# Shaping a minibinder against an internalin G-like protein

The target is an internalin G-like protein from Hathewaya histolytica, possibly a single domain of it, and the binder is a 76-residue minibinder. Nothing here is measured in a lab: the structures are modelled, and each effect is judged from a computed assessment of the interface.

Target: MDWRYIENAKLKEFNFISKKIIDNDITVYTKMPNLEILQFPSNFYTTEQITWLVAKLPNVRGYALRPYIYFERKNGDEFASTLICGKRKPFIYHVDDKQKRRIQRCILKFNDLVDKYRNNPTIIPPT

Starting binder: RRNLMDAALSVLNSFAPPDYTFRQPEDEENLSDEELRDIAFAAAEYLVMEKGEETGASDEEIYRAVSNALSKAEAQ

Here is the predicted structure of the unmutated complex.
Amino acid sequence: MDWRYIENAKLKEFNFISKKIIDNDITVYTKMPNLEILQFPSNFYTTEQITWLVAKLPNVRGYALRPYIYFERKNGDEFASTLICGKRKPFIYHVDDKQKRRIQRCILKFNDLVDKYRNNPTIIPPT
Amino acid sequence: RRNLMDAALSVLNSFAPPDYTFRQPEDEENLSDEELRDIAFAAAEYLVMEKGEETGASDEEIYRAVSNALSKAEAQ
């Protein structure tokens, strides 16, 4: 779906979790003045792209517009995972301290990138 | 609030293989509706990415079912 045709609508929510997007141009969301909610699978965009969106769209909410999401599940002895937004393989299992430190590093990198894009508004948007 | 997560978990667990169960967050009463929605979508993404072949459902089916369940629960 080429979502450039959605701009200028009185759209308060753009949700394409159930649809595939074929266009990598993330700048179109900044042209939607009424946008409040943006939903996409966390591995659809890269960490660079997501952190740029977070920096440019501070009043827009979405489940992937954050460093991580912790959730609980049961699979034999496994009860928890952390989704790291912007990774091709986003799920890290809570199996040991090494994986917990890996999660922390990913969160720090995410936050550092958001700060970079906030402090440098002329950086060319990532592709 | 509890109704929102119950609705999402019912849908998620209907897709999950028999030995996989999504659980209520331990601190559910301290989470906002937004945080609960985010957890539901993260669990949906988990099914899509990690268990997709075992569910017998397409990515779109899983995401749409969760989104619809959350919207229906919020309308009440």

The binder's second helix lies across target strands bearing I69, F71, L83, F91 and Y93. Along that helix, D38 forms a salt bridge with target R66, E45 hydrogen bonds to target S42, N43 and Y63, and Y46 nestles among aromatic side chains. The preceding binder loop runs beside target residues 71 to 75, while the third helix reaches target I17, S18 and P41.

Each step makes substitutions in the incumbent, the best design so far, and is compared with it.

## 1. F22Y/R37Y

With the starting design as the baseline, F22Y/R37Y sharply lowers predicted affinity. Binder F22 rests against target F71 and R73, and binder R37 sits near the like-charged target R61. Removing that repulsion sounds helpful, but the variant has no reliable placement on the target. Either new tyrosine could be responsible, and neither is kept.

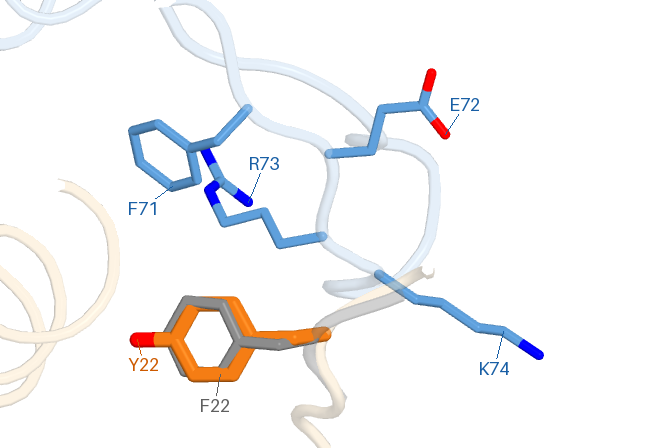
F22Y, overlaid on the earlier pose beside target F71, E72, R73 and K74, with the old side chain gray, the new one orange and target residues blue. Throughout, dashed lines are the polar contacts of just the one model drawn; only those that persist from model to model count as bonds in the text.

## 2. Y20V/E35D

Predicted affinity increases following Y20V/E35D. In the binder loop, Y20 leans on target N75, whereas the smaller valine only grazes target R73 and K74. On the second helix, E35 has no steady partner, but the shorter aspartate forms a salt bridge with target R66. Binder Y63 also loses touch with target P41. The new charge pair is an appealing explanation, though the substitutions are not tested separately. Both carry forward.

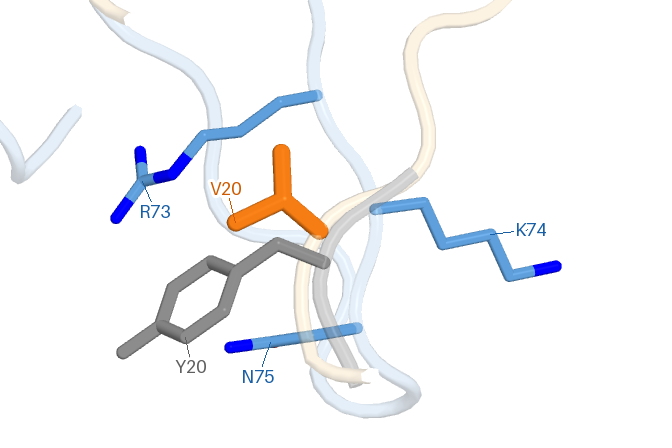
Y20V with target R73, K74 and N75.

## 3. Q24P

The modelled interface after Q24P is plausibly more stable. Glutamine and proline alike only brush target E72, so the difference lies elsewhere: binder V20 settles against target N75, binder Y46 hydrogen bonds to that same residue, and binder R23 approaches the like-charged target K74. Proline restricts the backbone and may hold this loop in a useful shape. It joins the incumbent.

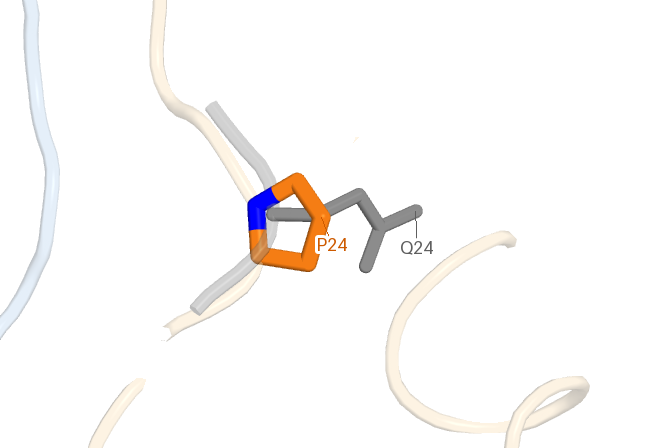
Q24P, with no target residue near enough to draw.

## 4. D35R/I39L

With D35R/I39L, the predicted complex seems far more loosely bound. Binder D35 pairs with target R66, and binder I39 touches target F71; the variant finds no dependable arrangement. Arginine would turn an attraction into a repulsion, but leucine's different branching could also matter. Both are dropped.

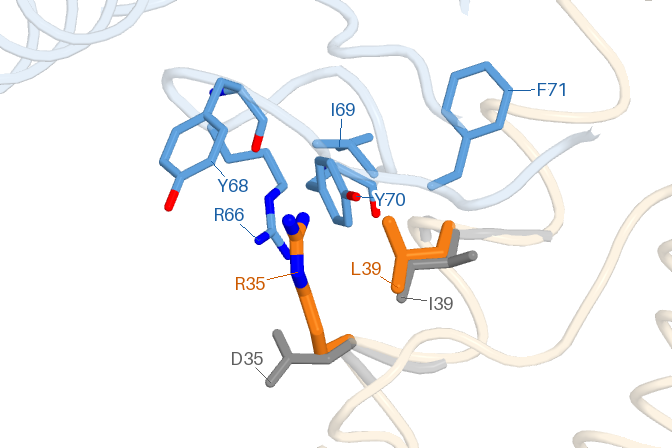
D35R/I39L, overlaid on the earlier pose near target R66, Y68, I69, Y70 and F71.

## 5. I39A

Against the incumbent, I39A greatly lowers predicted affinity. Alanine removes most of the side chain that meets target F71, and the model can no longer place the binder with confidence. The missing bulk may support the interface, the binder's own fold, or both. I39 stays.

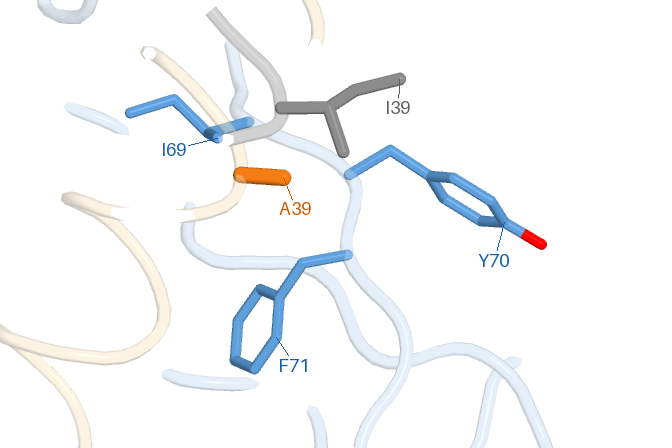
I39A beside target I69, Y70 and F71.

## 6. D38W/A42I

Expected affinity falls steeply following D38W/A42I. Binder D38 lies against target Y63 and pairs with R66, while binder A42 fits against target I69, F71 and L83. No convincing complex emerges with the larger residues. Tryptophan gives up the charge and isoleucine may crowd a snug spot, but their effects cannot be separated. The incumbent stands.

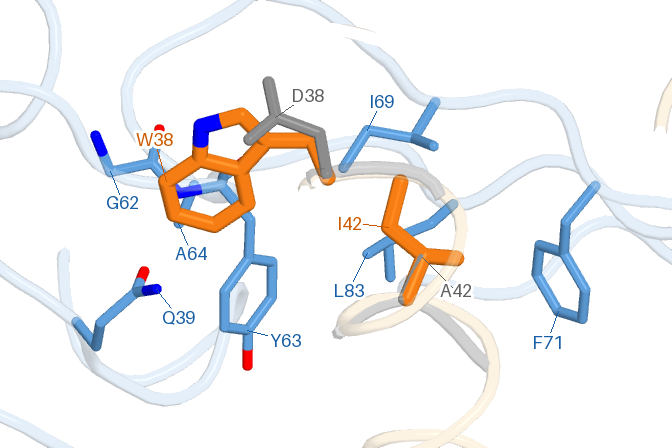
D38W/A42I, overlaid on the earlier pose near target Y63, I69, F71 and L83.

## 7. D38S/F41W

After D38S/F41W, the computed interface is plausibly much less stable. Serine trades binder D38's salt bridge for a hydrogen bond to target R66 and loses its contact with target Y63. Tryptophan keeps binder F41's contact with target Y63 and also reaches I17. The binder shifts, parting V20 from target N75, F22 from R73 and I39 from F71. The lost charge, the larger ring or both could drive this, and neither is retained.

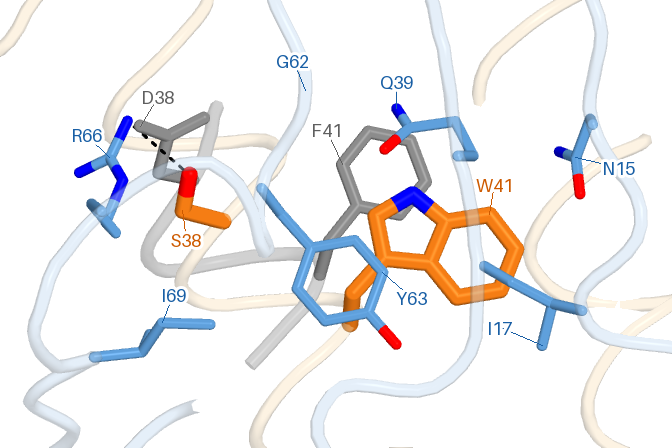
D38S/F41W near target I17, Y63, R66 and I69.

## 8. F22D

With F22D, the modelled complex seems much more loosely bound. The binder's phenyl ring lies against target F71 and R73, and with aspartate the binding position becomes uncertain. A negative charge might seem suited to R73, but this spot probably needs a broad nonpolar surface. F22 remains.

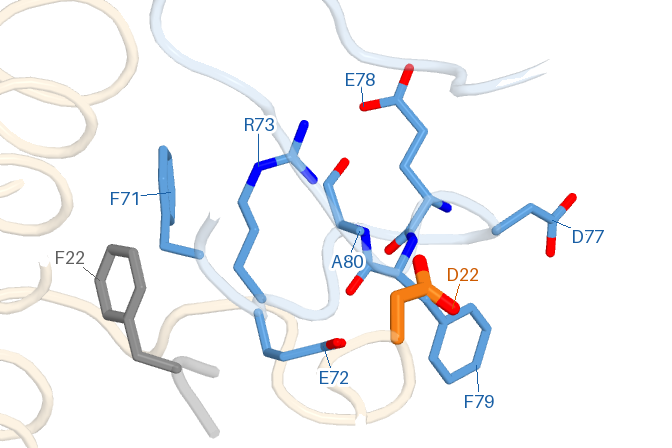
F22D, overlaid on the earlier pose near target F71, E72 and R73.

## 9. F41I

Relative to the incumbent, F41I strongly lowers predicted affinity. Binder F41 rests on target Y63, and the isoleucine variant has no trustworthy fit. Hydrophobicity alone appears insufficient: a branched side chain may be a poor stand-in for a flat ring. F41 is kept.

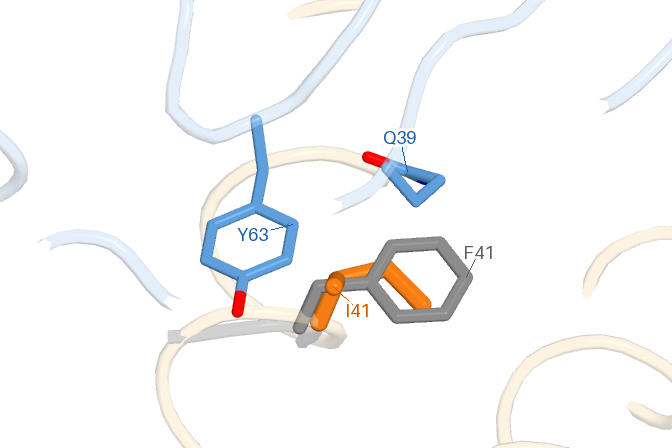
F41I, overlaid on the earlier pose beside target Q39 and Y63.

## 10. E45P

Computed affinity drops heavily following E45P. Binder E45 hydrogen bonds to the backbone and side chain of target S42 and to target Y63, while lying against L83 and F91. With proline, no clear binding mode survives. Proline cannot make those bonds and may also distort the helix, so it is set aside.

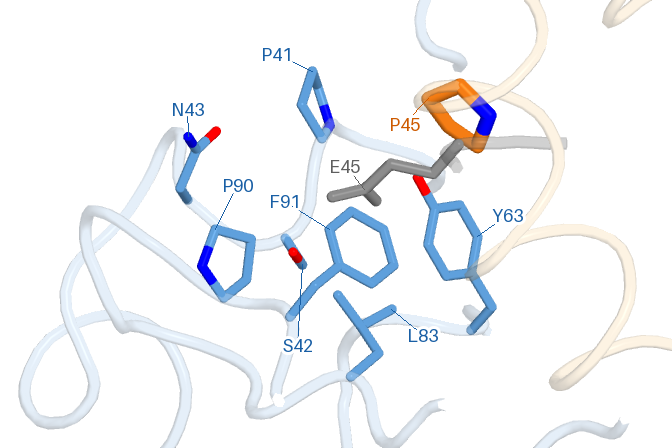
E45P, overlaid on the earlier pose near target S42, Y63, L83 and F91.

## 11. E45M

The predicted interface after E45M is plausibly far less stable. Methionine suits helices and could in principle cover target L83 and F91, yet this variant also lacks a credible placement. That points to the glutamate's hydrogen bonds with target S42 and Y63 as the likely loss in both substitutions. E45 stays.

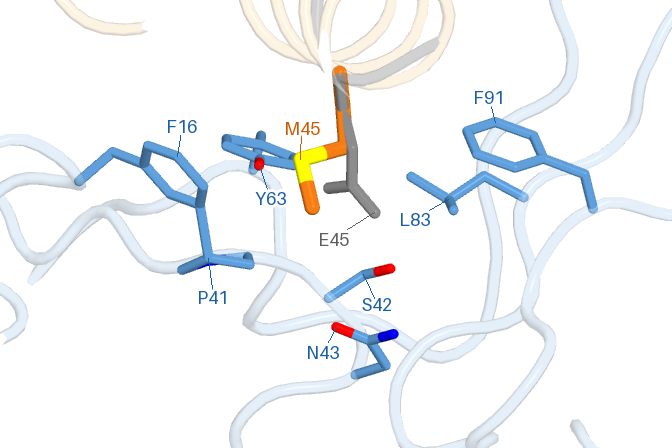
E45M, overlaid on the earlier pose near target S42, Y63, L83 and F91.

## 12. K51Y

With K51Y, the modelled complex seems more tightly bound. Binder K51 only skims target N75, while tyrosine hydrogen bonds to it. Binder Y46 switches its hydrogen bond from target N75 to R73, and binder E26 gains a backbone hydrogen bond with target E72. These gains may outweigh the lost contacts of binder I39 with target F71 and binder E50 with target F91. Y51 enters the incumbent.

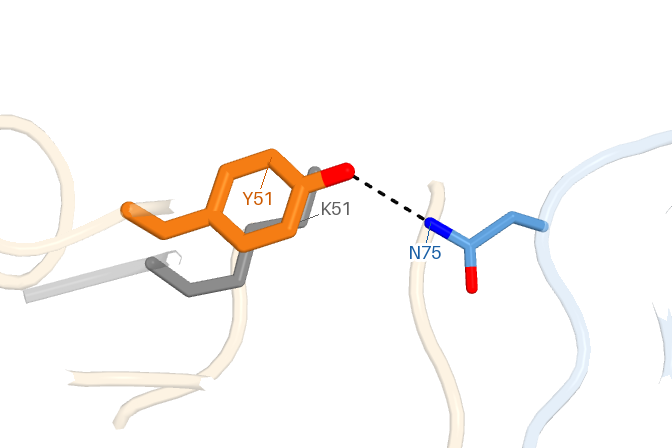
K51Y beside target N75.

## 13. P25K

With the updated incumbent as the baseline, P25K sharply lowers expected affinity. Binder P25 just grazes target E72, whereas lysine reaches target Y70. However, binder E26 loses its backbone hydrogen bond with E72, and even moving binder R37 away from target R61 does not compensate. The proline may matter for the loop's shape, and it stays.

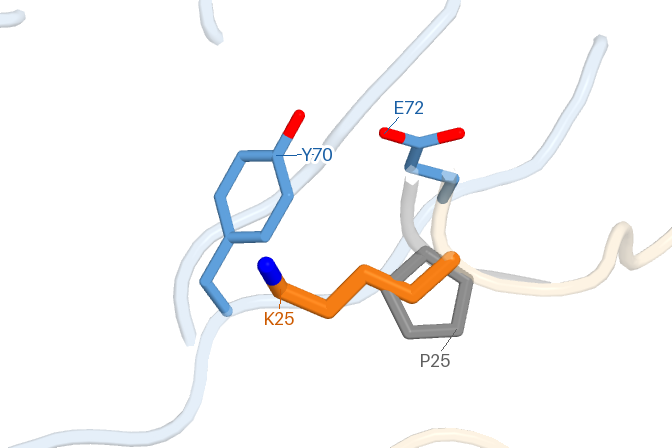
P25K near target Y70 and E72.

## 14. E45M

Predicted affinity decreases greatly following E45M, this time made alongside Y51. Binder E45 now also touches target P41 and still hydrogen bonds to target S42 and Y63. Methionine again leaves the complex poorly defined, suggesting that the gain from Y51 cannot replace this polar anchor. The incumbent is unchanged.

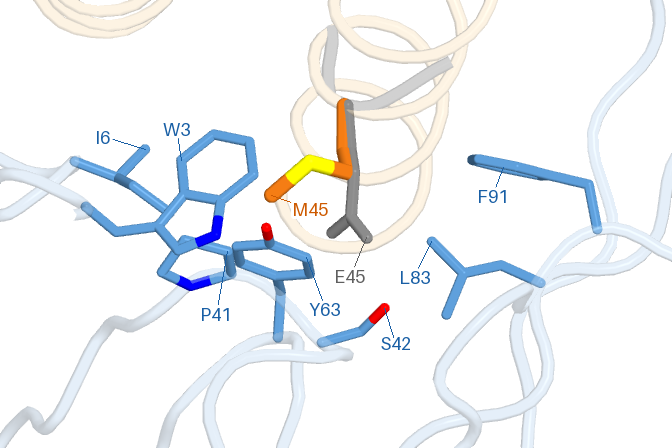
E45M, overlaid on the earlier pose near target P41, S42, Y63, L83 and F91.

## 15. Y63E

The modelled interface after Y63E is plausibly less stable. Binder Y63, on the third helix, makes only glancing contact with the target's own Y63. Glutamate instead meets target I17, and binder E45 loses contact with target L83. A charge beside a nonpolar residue may be unfavorable, though the contacts give no firm explanation. The tyrosine is retained.

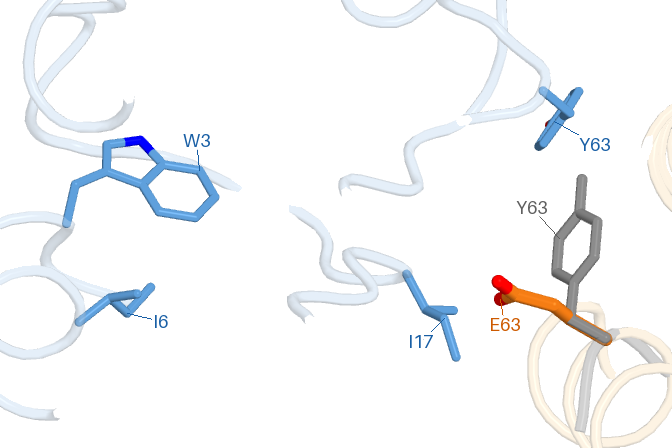
Binder Y63E near target W3, I6, I17 and Y63.

## 16. F41R

With F41R, the predicted complex seems far more loosely bound. Arginine replaces the binder ring that sits against target Y63, and the model cannot settle on a position for the variant. Together with F41I, this suggests that phenylalanine's shape and nonpolar face both count. F41 stays.

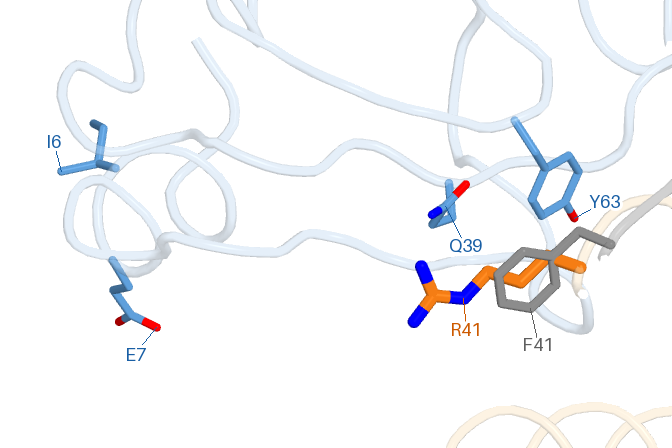
F41R near target I6, E7, Q39 and Y63.

## The best design

The best design comes from step 12 and carries Y20V/Q24P/E35D/K51Y. Its interface is modelled with confidence, and it is predicted to bind far better than the starting design.

Final binder: RRNLMDAALSVLNSFAPPDVTFRPPEDEENLSDEDLRDIAFAAAEYLVMEYGEETGASDEEIYRAVSNALSKAEAQ

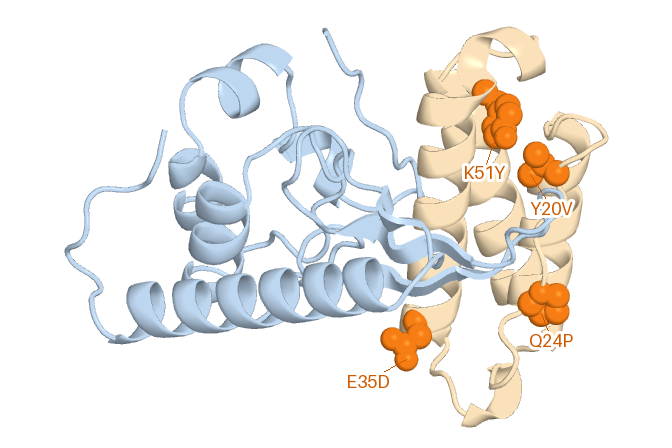
The whole final complex, with the target pale blue, the binder pale orange and side chains that differ from the start as orange spheres.

## What this target wants

The predictions favor a central helix with glutamate at binder position 45, bonded to target S42 and Y63, and phenylalanine at 41, against target Y63. Isoleucine is preferred to alanine at 39, perhaps for structural support, since its direct contact disappears in the best design. Aspartates at 35 and 38 beside target R66, and a small alanine at 42, also look suitable, although the evidence comes from paired substitutions. Binder Y46 sits among target F71, R73, F91 and Y93 but is never varied.

Along the target's 71 to 75 stretch, the predictions favor binder F22 against F71 and R73, prolines at 24 and 25 that may shape the loop, and a tyrosine at 51 to hydrogen bond with N75. They argue against charged replacements at binder positions 22, 25, 41 and 63, against trading the ring at 41 for a branched side chain, and against giving up the carboxylate at 45.